The target is a Bacteroidota phosphoribosylpyrophosphate synthetase, or possibly one domain of it: MAQTTPIPQMKTLNACLDKMIEQGYTENFKAENGGLQSLDSNKVYSPRDIKVVNFYRFEGISNPDDNSILYVIETSDGKKGTLIDAYGAYADPAVAKLIVDIDEIQKQEHFSEKH

The starting design is a 66-residue minibinder: SEEERARYLYERAREAVGRYMAFLVRNGLLAKEERKARLRRYFALVEEFEETGSLEALEEAIRVLQ

The two are predicted to dock like this:
């Protein structure tokens, strides 16, 4: 397991979160009862009212509990935010349940990588 | 007991969906409709267990994600 350079903001969960906040993705979401709930406002969105515009996987070297996924989310009422889940056996089934009903899921595999 | 078996299978099912999601994310398959259909079947089977107590439903839920 090798540690990469610190320059790419998407190398750690925290670096990626900082980048997403800089881009306006400041809402903190959780999956709840087949929907998405804002931890900031408590508003609940149905899957039809959200889209996943990107997602990132993190497997850090510092702690097995740092295995995580960050989903970048936009809602129909204009909120932008993130949903964080564990990656693997400890993942929250509520996230998977939400994801199956979201029609628009995008991934930029080549996003902003500078060599 | 049957209750202990149910708890065991339920935990295995939770782990299975987590690993399946990880597989989908790792391989760029998260948006693929066939994969979502497997997840929908998984959740339908878990719901069947919750409604009926059927351990066969939990076993099948695990199998559909293998």
């Amino acid at each position: 397991m090798a540690q990469t350079t610190p320059i790419p903001q998407m190398k750690t969960l925290n670096a990626c979160l900082d980048k997403m906040i800089e881009q306006g993705y400041t809402e903190n979401f959780k999956a709840e009862n087949g929907g998405l709930q804002s931890l900031d406002s408590n508003k609940v969105y149905s899957p039809r009212d959200i889209k996943v515009v990107n997602f990132y996987r993190f497997e850090g070297i510092s702690n097995p509990d740092d295995n995580s996924i960050l989903y970048v989310i936009e809602t129909s009422d204009g909120k932008k935010g993130t949903l964080i889940d564990a990656y693997g056996a400890y993942a929250d089934p509520a996230v998977a349940k939400l994801i199956v009903d979201i029609d628009e899921i995008q991934k930029q595999e080549h996003f902003s990588e500078k060599h | 007991s049957e209750e202990e078996r149910a708890r065991y299978l339920y935990e295995r099912a939770r782990e299975a969906v987590g690993r399946y999601m990880a597989f989908l994310v790792r391989n760029g398959l998260l948006a693929k409709e066939e994969r979502k259909a497997r997840l929908r079947r998984y959740f339908a089977l878990v719901e069947e267990f919750e409604e009926t107590g059927s351990l066969e439903a939990l076993e099948e839920a695990i199998r559909v994600l293998q």

The target site combines a helix bearing Pro93, Ala96, Ile99 and Val100, strands bearing Phe55, Arg57, Ile69 and Ile105, and a loop bearing Tyr87, Gly88 and Ala89. The binder covers this largely nonpolar surface with two helices and their connecting loop. All structures here are computed, so every effect on binding is a prediction rather than a measurement. Each design makes replacements in the incumbent, the best binder so far.

Problem: Might Ala22Gly + Lys36Glu make the starting design a weaker binder?

Solution: Yes, it is predicted to be far weaker, and the starting design stays. Binder Ala22 lies against target Tyr87 and forms a backbone hydrogen bond with it, while binder Lys36 touches target Val100 and hydrogen-bonds to the backbone of target Ile102. The variant has no reliable placement on the target. Glycine may loosen the helix, and glutamate cannot donate lysine's hydrogen bond.

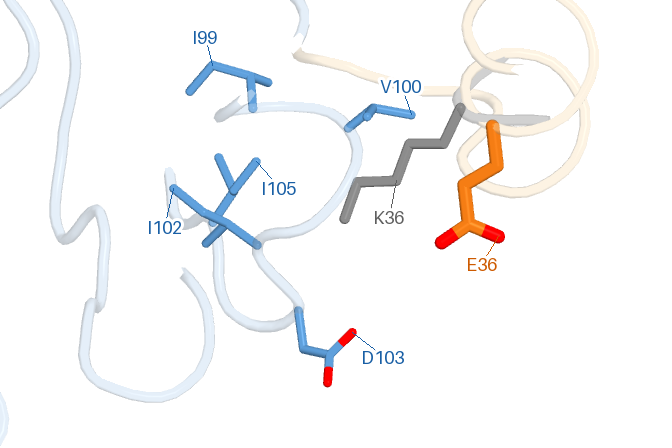
Lys36Glu near target Val100 and Ile102, with the old side chain gray, the new one orange and target residues blue. Dashes in these pictures mark polar contacts in a single prediction; a bond that most other predictions lack is treated as absent in the text.

Problem: Could you tell me whether Gly28Tyr + Phe43Trp improves affinity for the target?

Solution: No, predicted affinity drops sharply, and neither replacement is kept. Gly28, in the binder's loop, has no lasting contact, whereas Phe43, on its second helix, rests on target Pro93, Ala96 and Lys97. No convincing complex emerges afterward. Tryptophan may be too large for that patch, or tyrosine may disturb the loop.

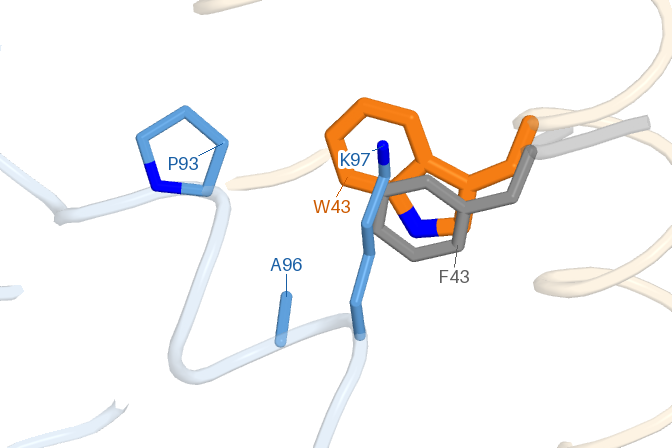
Phe43Trp beside target Pro93, Ala96 and Lys97.

Problem: What's the verdict on Met21Leu + Phe43Lys?

Solution: Unfavorable, with much weaker binding expected, so the incumbent stands. Binder Met21 meets target Ala96 and Ile99, on the same helix that binder Phe43 covers. The variant's position is uncertain. Trading an aromatic ring for a positive charge near target Lys97 is a plausible cost, though the branched leucine may also contribute.

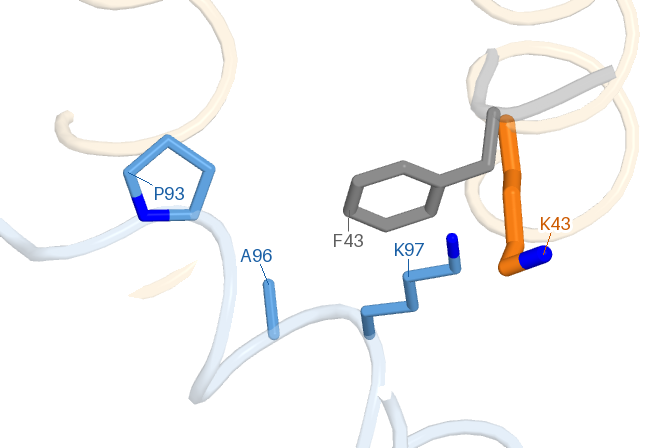
Phe43Lys, laid onto the earlier design's pose, with target Pro93, Ala96 and Lys97.

Problem: Would the Val25Ile + Gly28Asn variant bind better or worse than the incumbent?

Solution: Better, by prediction, and it becomes the incumbent. On the binder's first helix, Ile25 keeps valine's contacts with target Phe55, Arg57, Ile69 and Tyr87, and its extra carbon may fill that mostly hydrophobic hollow more fully. Binder Asn28 reaches target Lys107, where glycine has no steady partner. Either replacement could supply the gain.

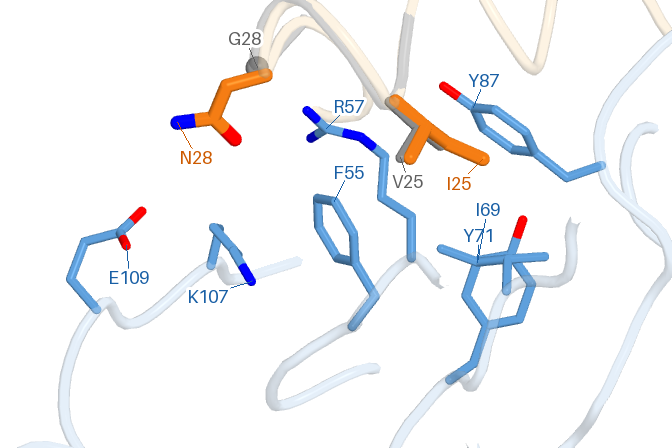
Val25Ile + Gly28Asn among target Phe55, Arg57, Ile69, Tyr87 and Lys107.

Problem: I wonder, does Ile25Lys + Arg26Phe weaken this binder?

Solution: Yes, greatly in the model, and the pair is dropped. Binder Ile25 occupies the hollow, while its neighbor Arg26 only grazes target Arg57 and Tyr87. The variant finds no dependable binding position. Burying lysine's charge among nonpolar groups seems the likelier problem, but phenylalanine's effect cannot be separated from it.

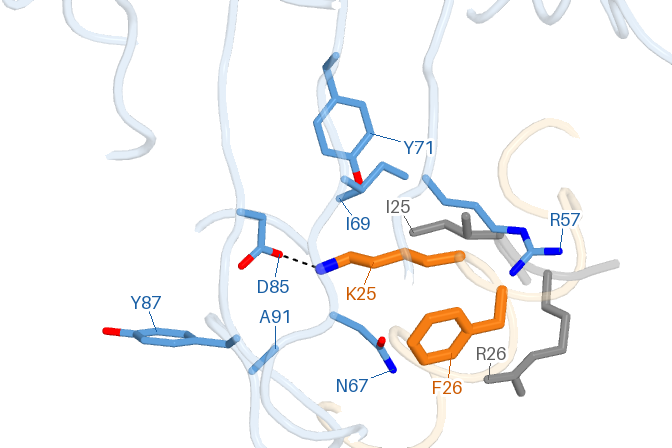
Ile25Lys + Arg26Phe with target Arg57, Ile69, Tyr71 and Tyr87.

Problem: Would you kindly say whether Arg19Lys + Ala22Glu improves affinity?

Solution: No, computed affinity drops, and the incumbent remains. Binder Lys19 touches target Ala89 just as arginine does. Binder Glu22 lies against target Tyr87 and Gly88 but lacks alanine's backbone hydrogen bond, and binder Leu30 loses target Ile99. The longer side chain may hold the first helix away from the target loop.

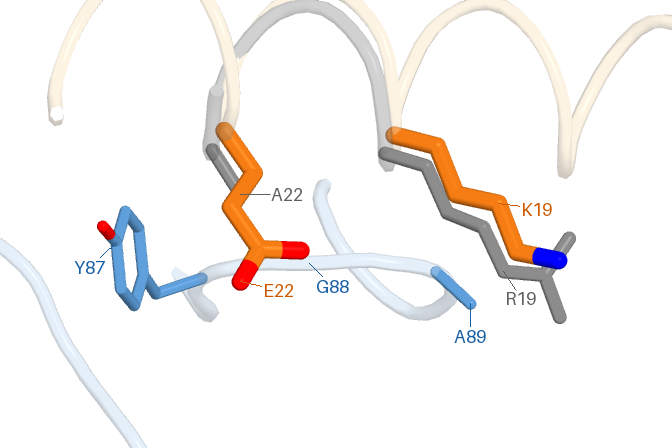
Arg19Lys + Ala22Glu along target Tyr87, Gly88 and Ala89.

Problem: What's the verdict on Arg14Lys + Ala22Asn?

Solution: Unfavorable, with far weaker predicted binding, so neither is retained. Binder Lys14 preserves arginine's contact with target Pro93. Binder Asn22 still touches target Tyr87, but the backbone hydrogen bond again disappears. Binder Glu15 and Arg19 also leave target Ala89, and binder Met21 leaves target Ile99, suggesting a poorer fit along the first helix.

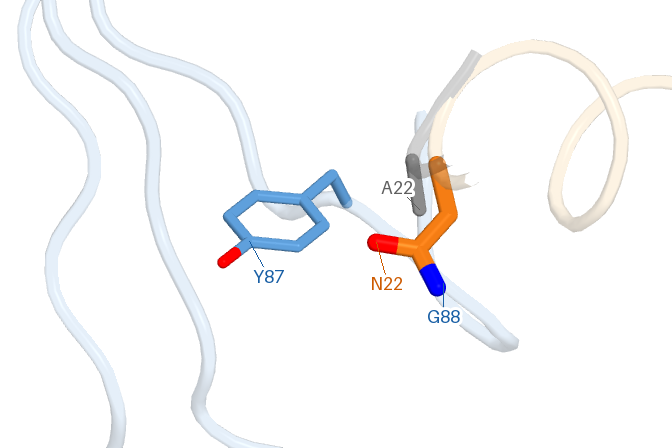
Ala22Asn next to target Tyr87 and Gly88.

Problem: Would Glu15Leu + Ile25Arg bind the target better or worse than the incumbent?

Solution: Much worse, as modeled, and the design is set aside. In the incumbent, Glu15 touches target Ala89 and Ile25 sits in the hollow. The variant cannot be placed with confidence. As with lysine at binder position 25, a long cation probably suits neither the nonpolar lining nor nearby target Arg57, although leucine may share the blame.

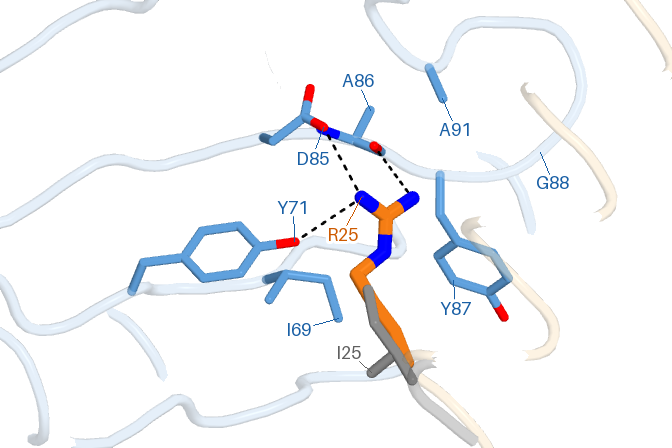
Ile25Arg among target Ile69, Tyr71, Asp85 and Tyr87.

Problem: Might you tell me if Ala31Gly + Leu39Val makes a weaker binder?

Solution: Not weaker; it is predicted to be stronger, and both replacements join the incumbent. In the binder's loop, Gly31 gives up alanine's contact with target Ile105. On its second helix, Val39 retains leucine's contact with target Val100. That target valine gains packing from binder Met21 and loses it from binder Arg40. Smaller side chains may let the helices settle differently around it, but the contacts alone do not explain the gain.

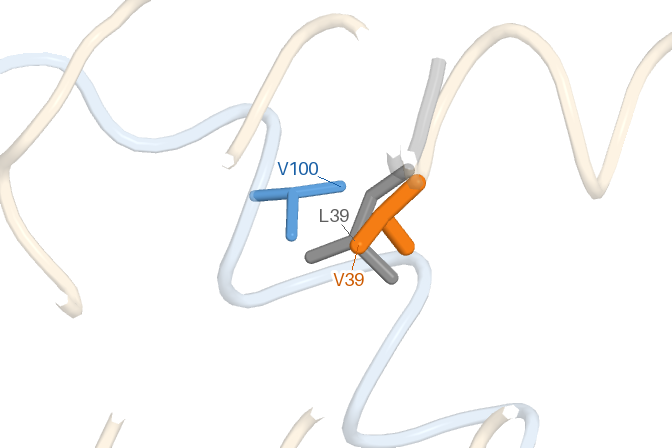
Leu39Val beside target Val100.

Problem: Could you say whether Ile25Val + Val39Leu improves affinity?

Solution: No, expected affinity falls steeply, so Ile25 and Val39 stay. Binder Val25 keeps target Phe55 and Ile69 but trades target Tyr87 for Arg57, which binder Arg26 now also touches. Binder Leu39 still meets target Val100. However, binder Met21 loses that valine, binder Arg19 loses target Ala89, and the incumbent's salt bridge from Arg40 to target Asp101 breaks. Together, two one-carbon changes appear to alter the fit across the interface.

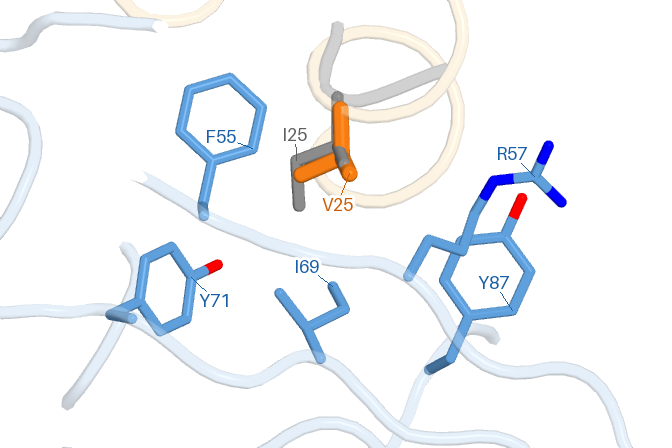
Ile25Val with target Phe55, Arg57, Ile69 and Tyr87.

Problem: What is the verdict on Ala22Phe + Phe43Trp?

Solution: Unfavorable: modeled binding is far weaker, and the incumbent holds. Binder Ala22 sits close to target Tyr87, and binder Phe43 covers target Pro93, Ala96 and Lys97. With both enlarged, no trustworthy arrangement is found. Crowding at either position is a reasonable guess.

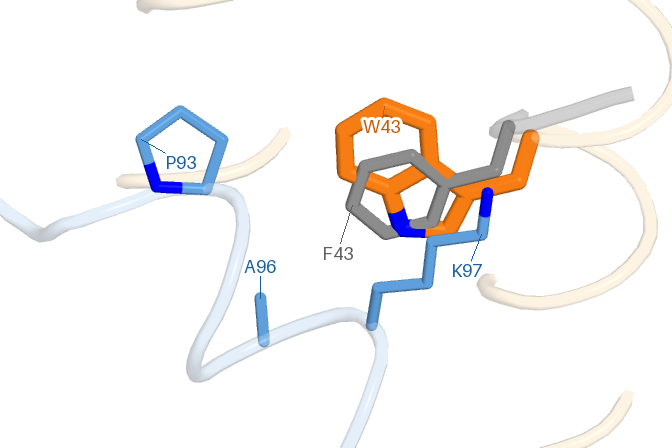
Phe43Trp near target Pro93, Ala96 and Lys97.

Problem: Would the Arg14Trp + Arg19Lys variant bind better or worse than the incumbent?

Solution: Worse, according to the prediction, and it is not carried forward. Binder Trp14 and Lys19 keep the arginines' respective contacts with target Pro93 and Ala89, while binder Glu15 loses its contact with that alanine. Aromatic rings often stack well on proline, yet this pair shows no net benefit. The contacts offer only a partial explanation.

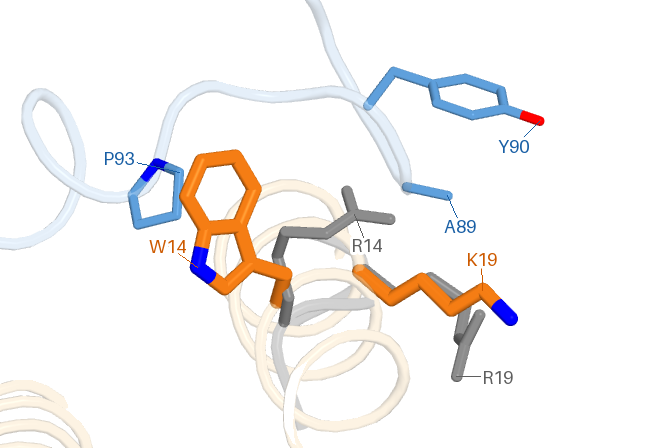
Arg14Trp + Arg19Lys beside target Ala89, Tyr90 and Pro93.

Problem: I wonder whether Leu30Trp + Phe43Leu makes this a weaker binder?

Solution: Yes, far weaker in the model, so both are discarded. From the binder's loop, Leu30 nestles among target Phe55, Ile99 and Ile105, while binder Phe43 covers the target helix around Ala96. How the variant would sit is unresolved. Tryptophan may overfill the first spot, and leucine may cover too little of the second.

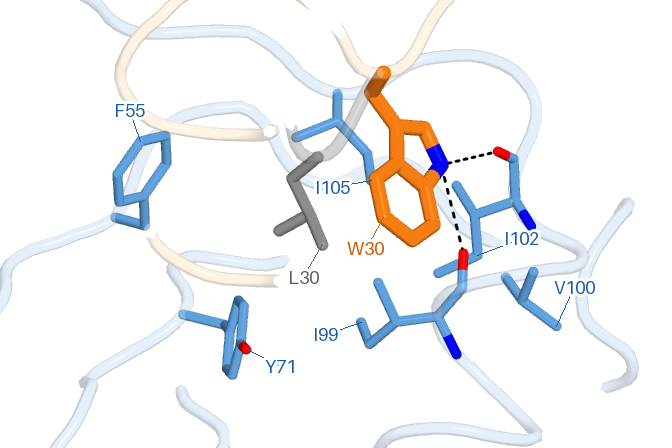
Leu30Trp among target Phe55, Ile99 and Ile105.

Problem: Would you please tell me whether Met21Phe + Arg40Glu improves affinity?

Solution: No, predicted affinity drops heavily, and the incumbent stays. Binder Phe21 retains methionine's contacts with target Ala96, Ile99 and Val100. Binder Glu40, however, loses arginine's hydrogen bond to the target Val100 backbone and replaces the salt bridge to target Asp101 with a pairing of negative charges. The binder shifts, its Leu30 leaving target Phe55 and its Lys36 losing the hydrogen bond to target Ile102. Repulsion is a likely cause, possibly compounded by the rigid ring.

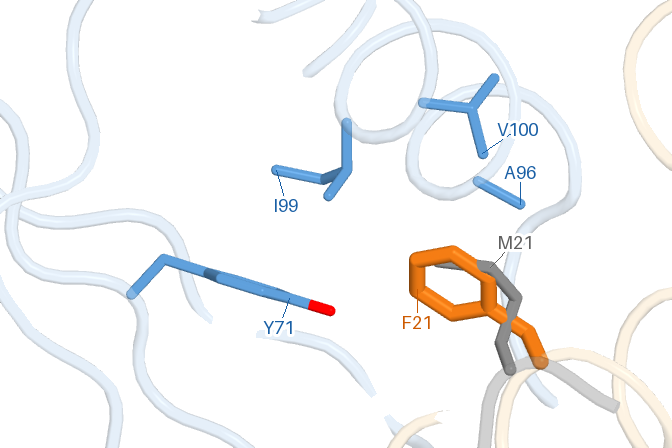
Met21Phe with target Tyr71, Ala96, Ile99 and Val100.

Problem: What's the verdict on Met21Ile + Asn28Gly?

Solution: Neutral. Computed binding is about unchanged, so the incumbent is kept. Binder Ile21 holds target Ala96 but lacks methionine's reach to target Ile99 and Val100. Binder Gly28 gives up asparagine's faint contacts with target Phe55, Lys107 and Glu109, and binder Leu30 also loses that phenylalanine. Why these losses cost so little is unclear.

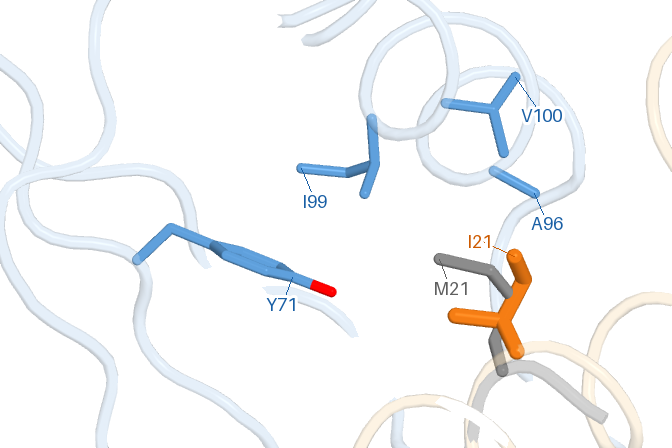
Met21Ile near target Tyr71, Ala96, Ile99 and Val100.

Problem: Would Glu15Ala + Ala22Val bind better or worse than the incumbent?

Solution: Worse, as predicted by the model, and neither is adopted. Binder Ala15 keeps glutamate's contact with target Ala89. Binder Val22 touches target Tyr87 without alanine's backbone hydrogen bond, as glutamate and asparagine do. Since valine is nonpolar, the shared loss suggests that size matters more here than polarity.

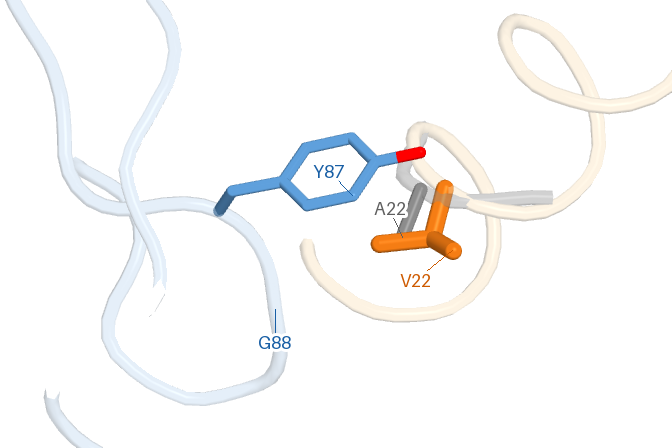
Ala22Val beside target Tyr87 and Gly88.

Problem: Might Arg19Gln + Asn28Gln make this binder weaker?

Solution: Not weaker, just about equivalent in predicted binding, and the incumbent remains. Binder Gln19 touches target Ala89 as arginine does, so that contact seems not to need a charge. Binder Gln28 lacks even asparagine's light contacts. Binder Leu30 loses target Phe55, and binder Lys36 loses its hydrogen bond to target Ile102, with no evident net cost.

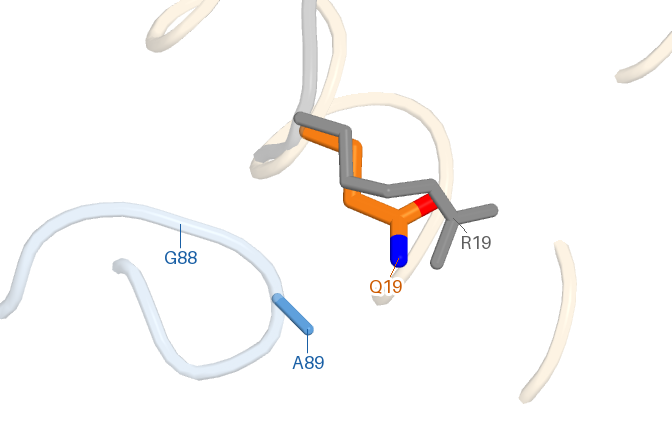
Arg19Gln next to target Gly88 and Ala89.

The best design overall carries Val25Ile + Gly28Asn + Ala31Gly + Leu39Val, has a confidently modeled interface, and is predicted to bind far better than the start: SEEERARYLYERAREAVGRYMAFLIRNNLLGKEERKARVRRYFALVEEFEETGSLEALEEAIRVLQ

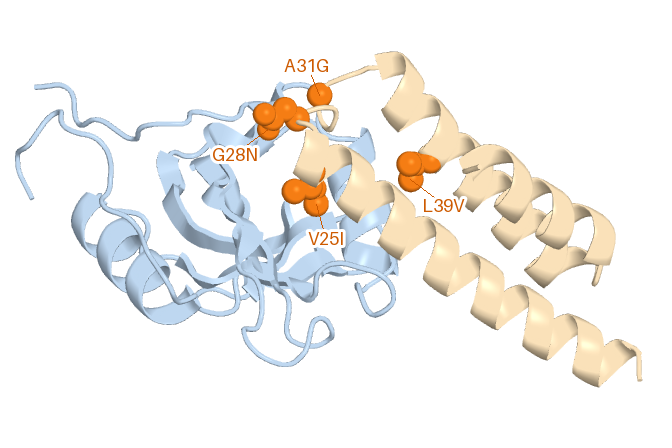
The whole final complex, with the target pale blue, the binder pale orange and the side chains that differ from the start as orange spheres.

The predictions favor a binder with closely fitted nonpolar side chains. They prefer Ile25 against target Phe55, Ile69 and Tyr87, together with Val39 against target Val100. Binder Leu30 sits among target Phe55, Ile99 and Ile105, while binder Met21 and Phe43 cover the target helix. At binder position 22 they favor alanine, which supports a helix yet seems small enough to allow the backbone hydrogen bond to target Tyr87.

At the polar edge, the favored design has Arg40 pairing with target Asp101 and Lys36 reaching the backbone of target Ile102, though that hydrogen bond appears dispensable. Binder positions 19 and 28 seem to allow some variety, and position 21 accepts isoleucine in one pairing. Because replacements come in pairs, the warnings are inferences: the predictions disfavor binders with a positive charge at 25, a negative charge at 36 or 40, tryptophan at 30, glycine or a larger residue in place of Ala22, or any tested substitute for Phe43.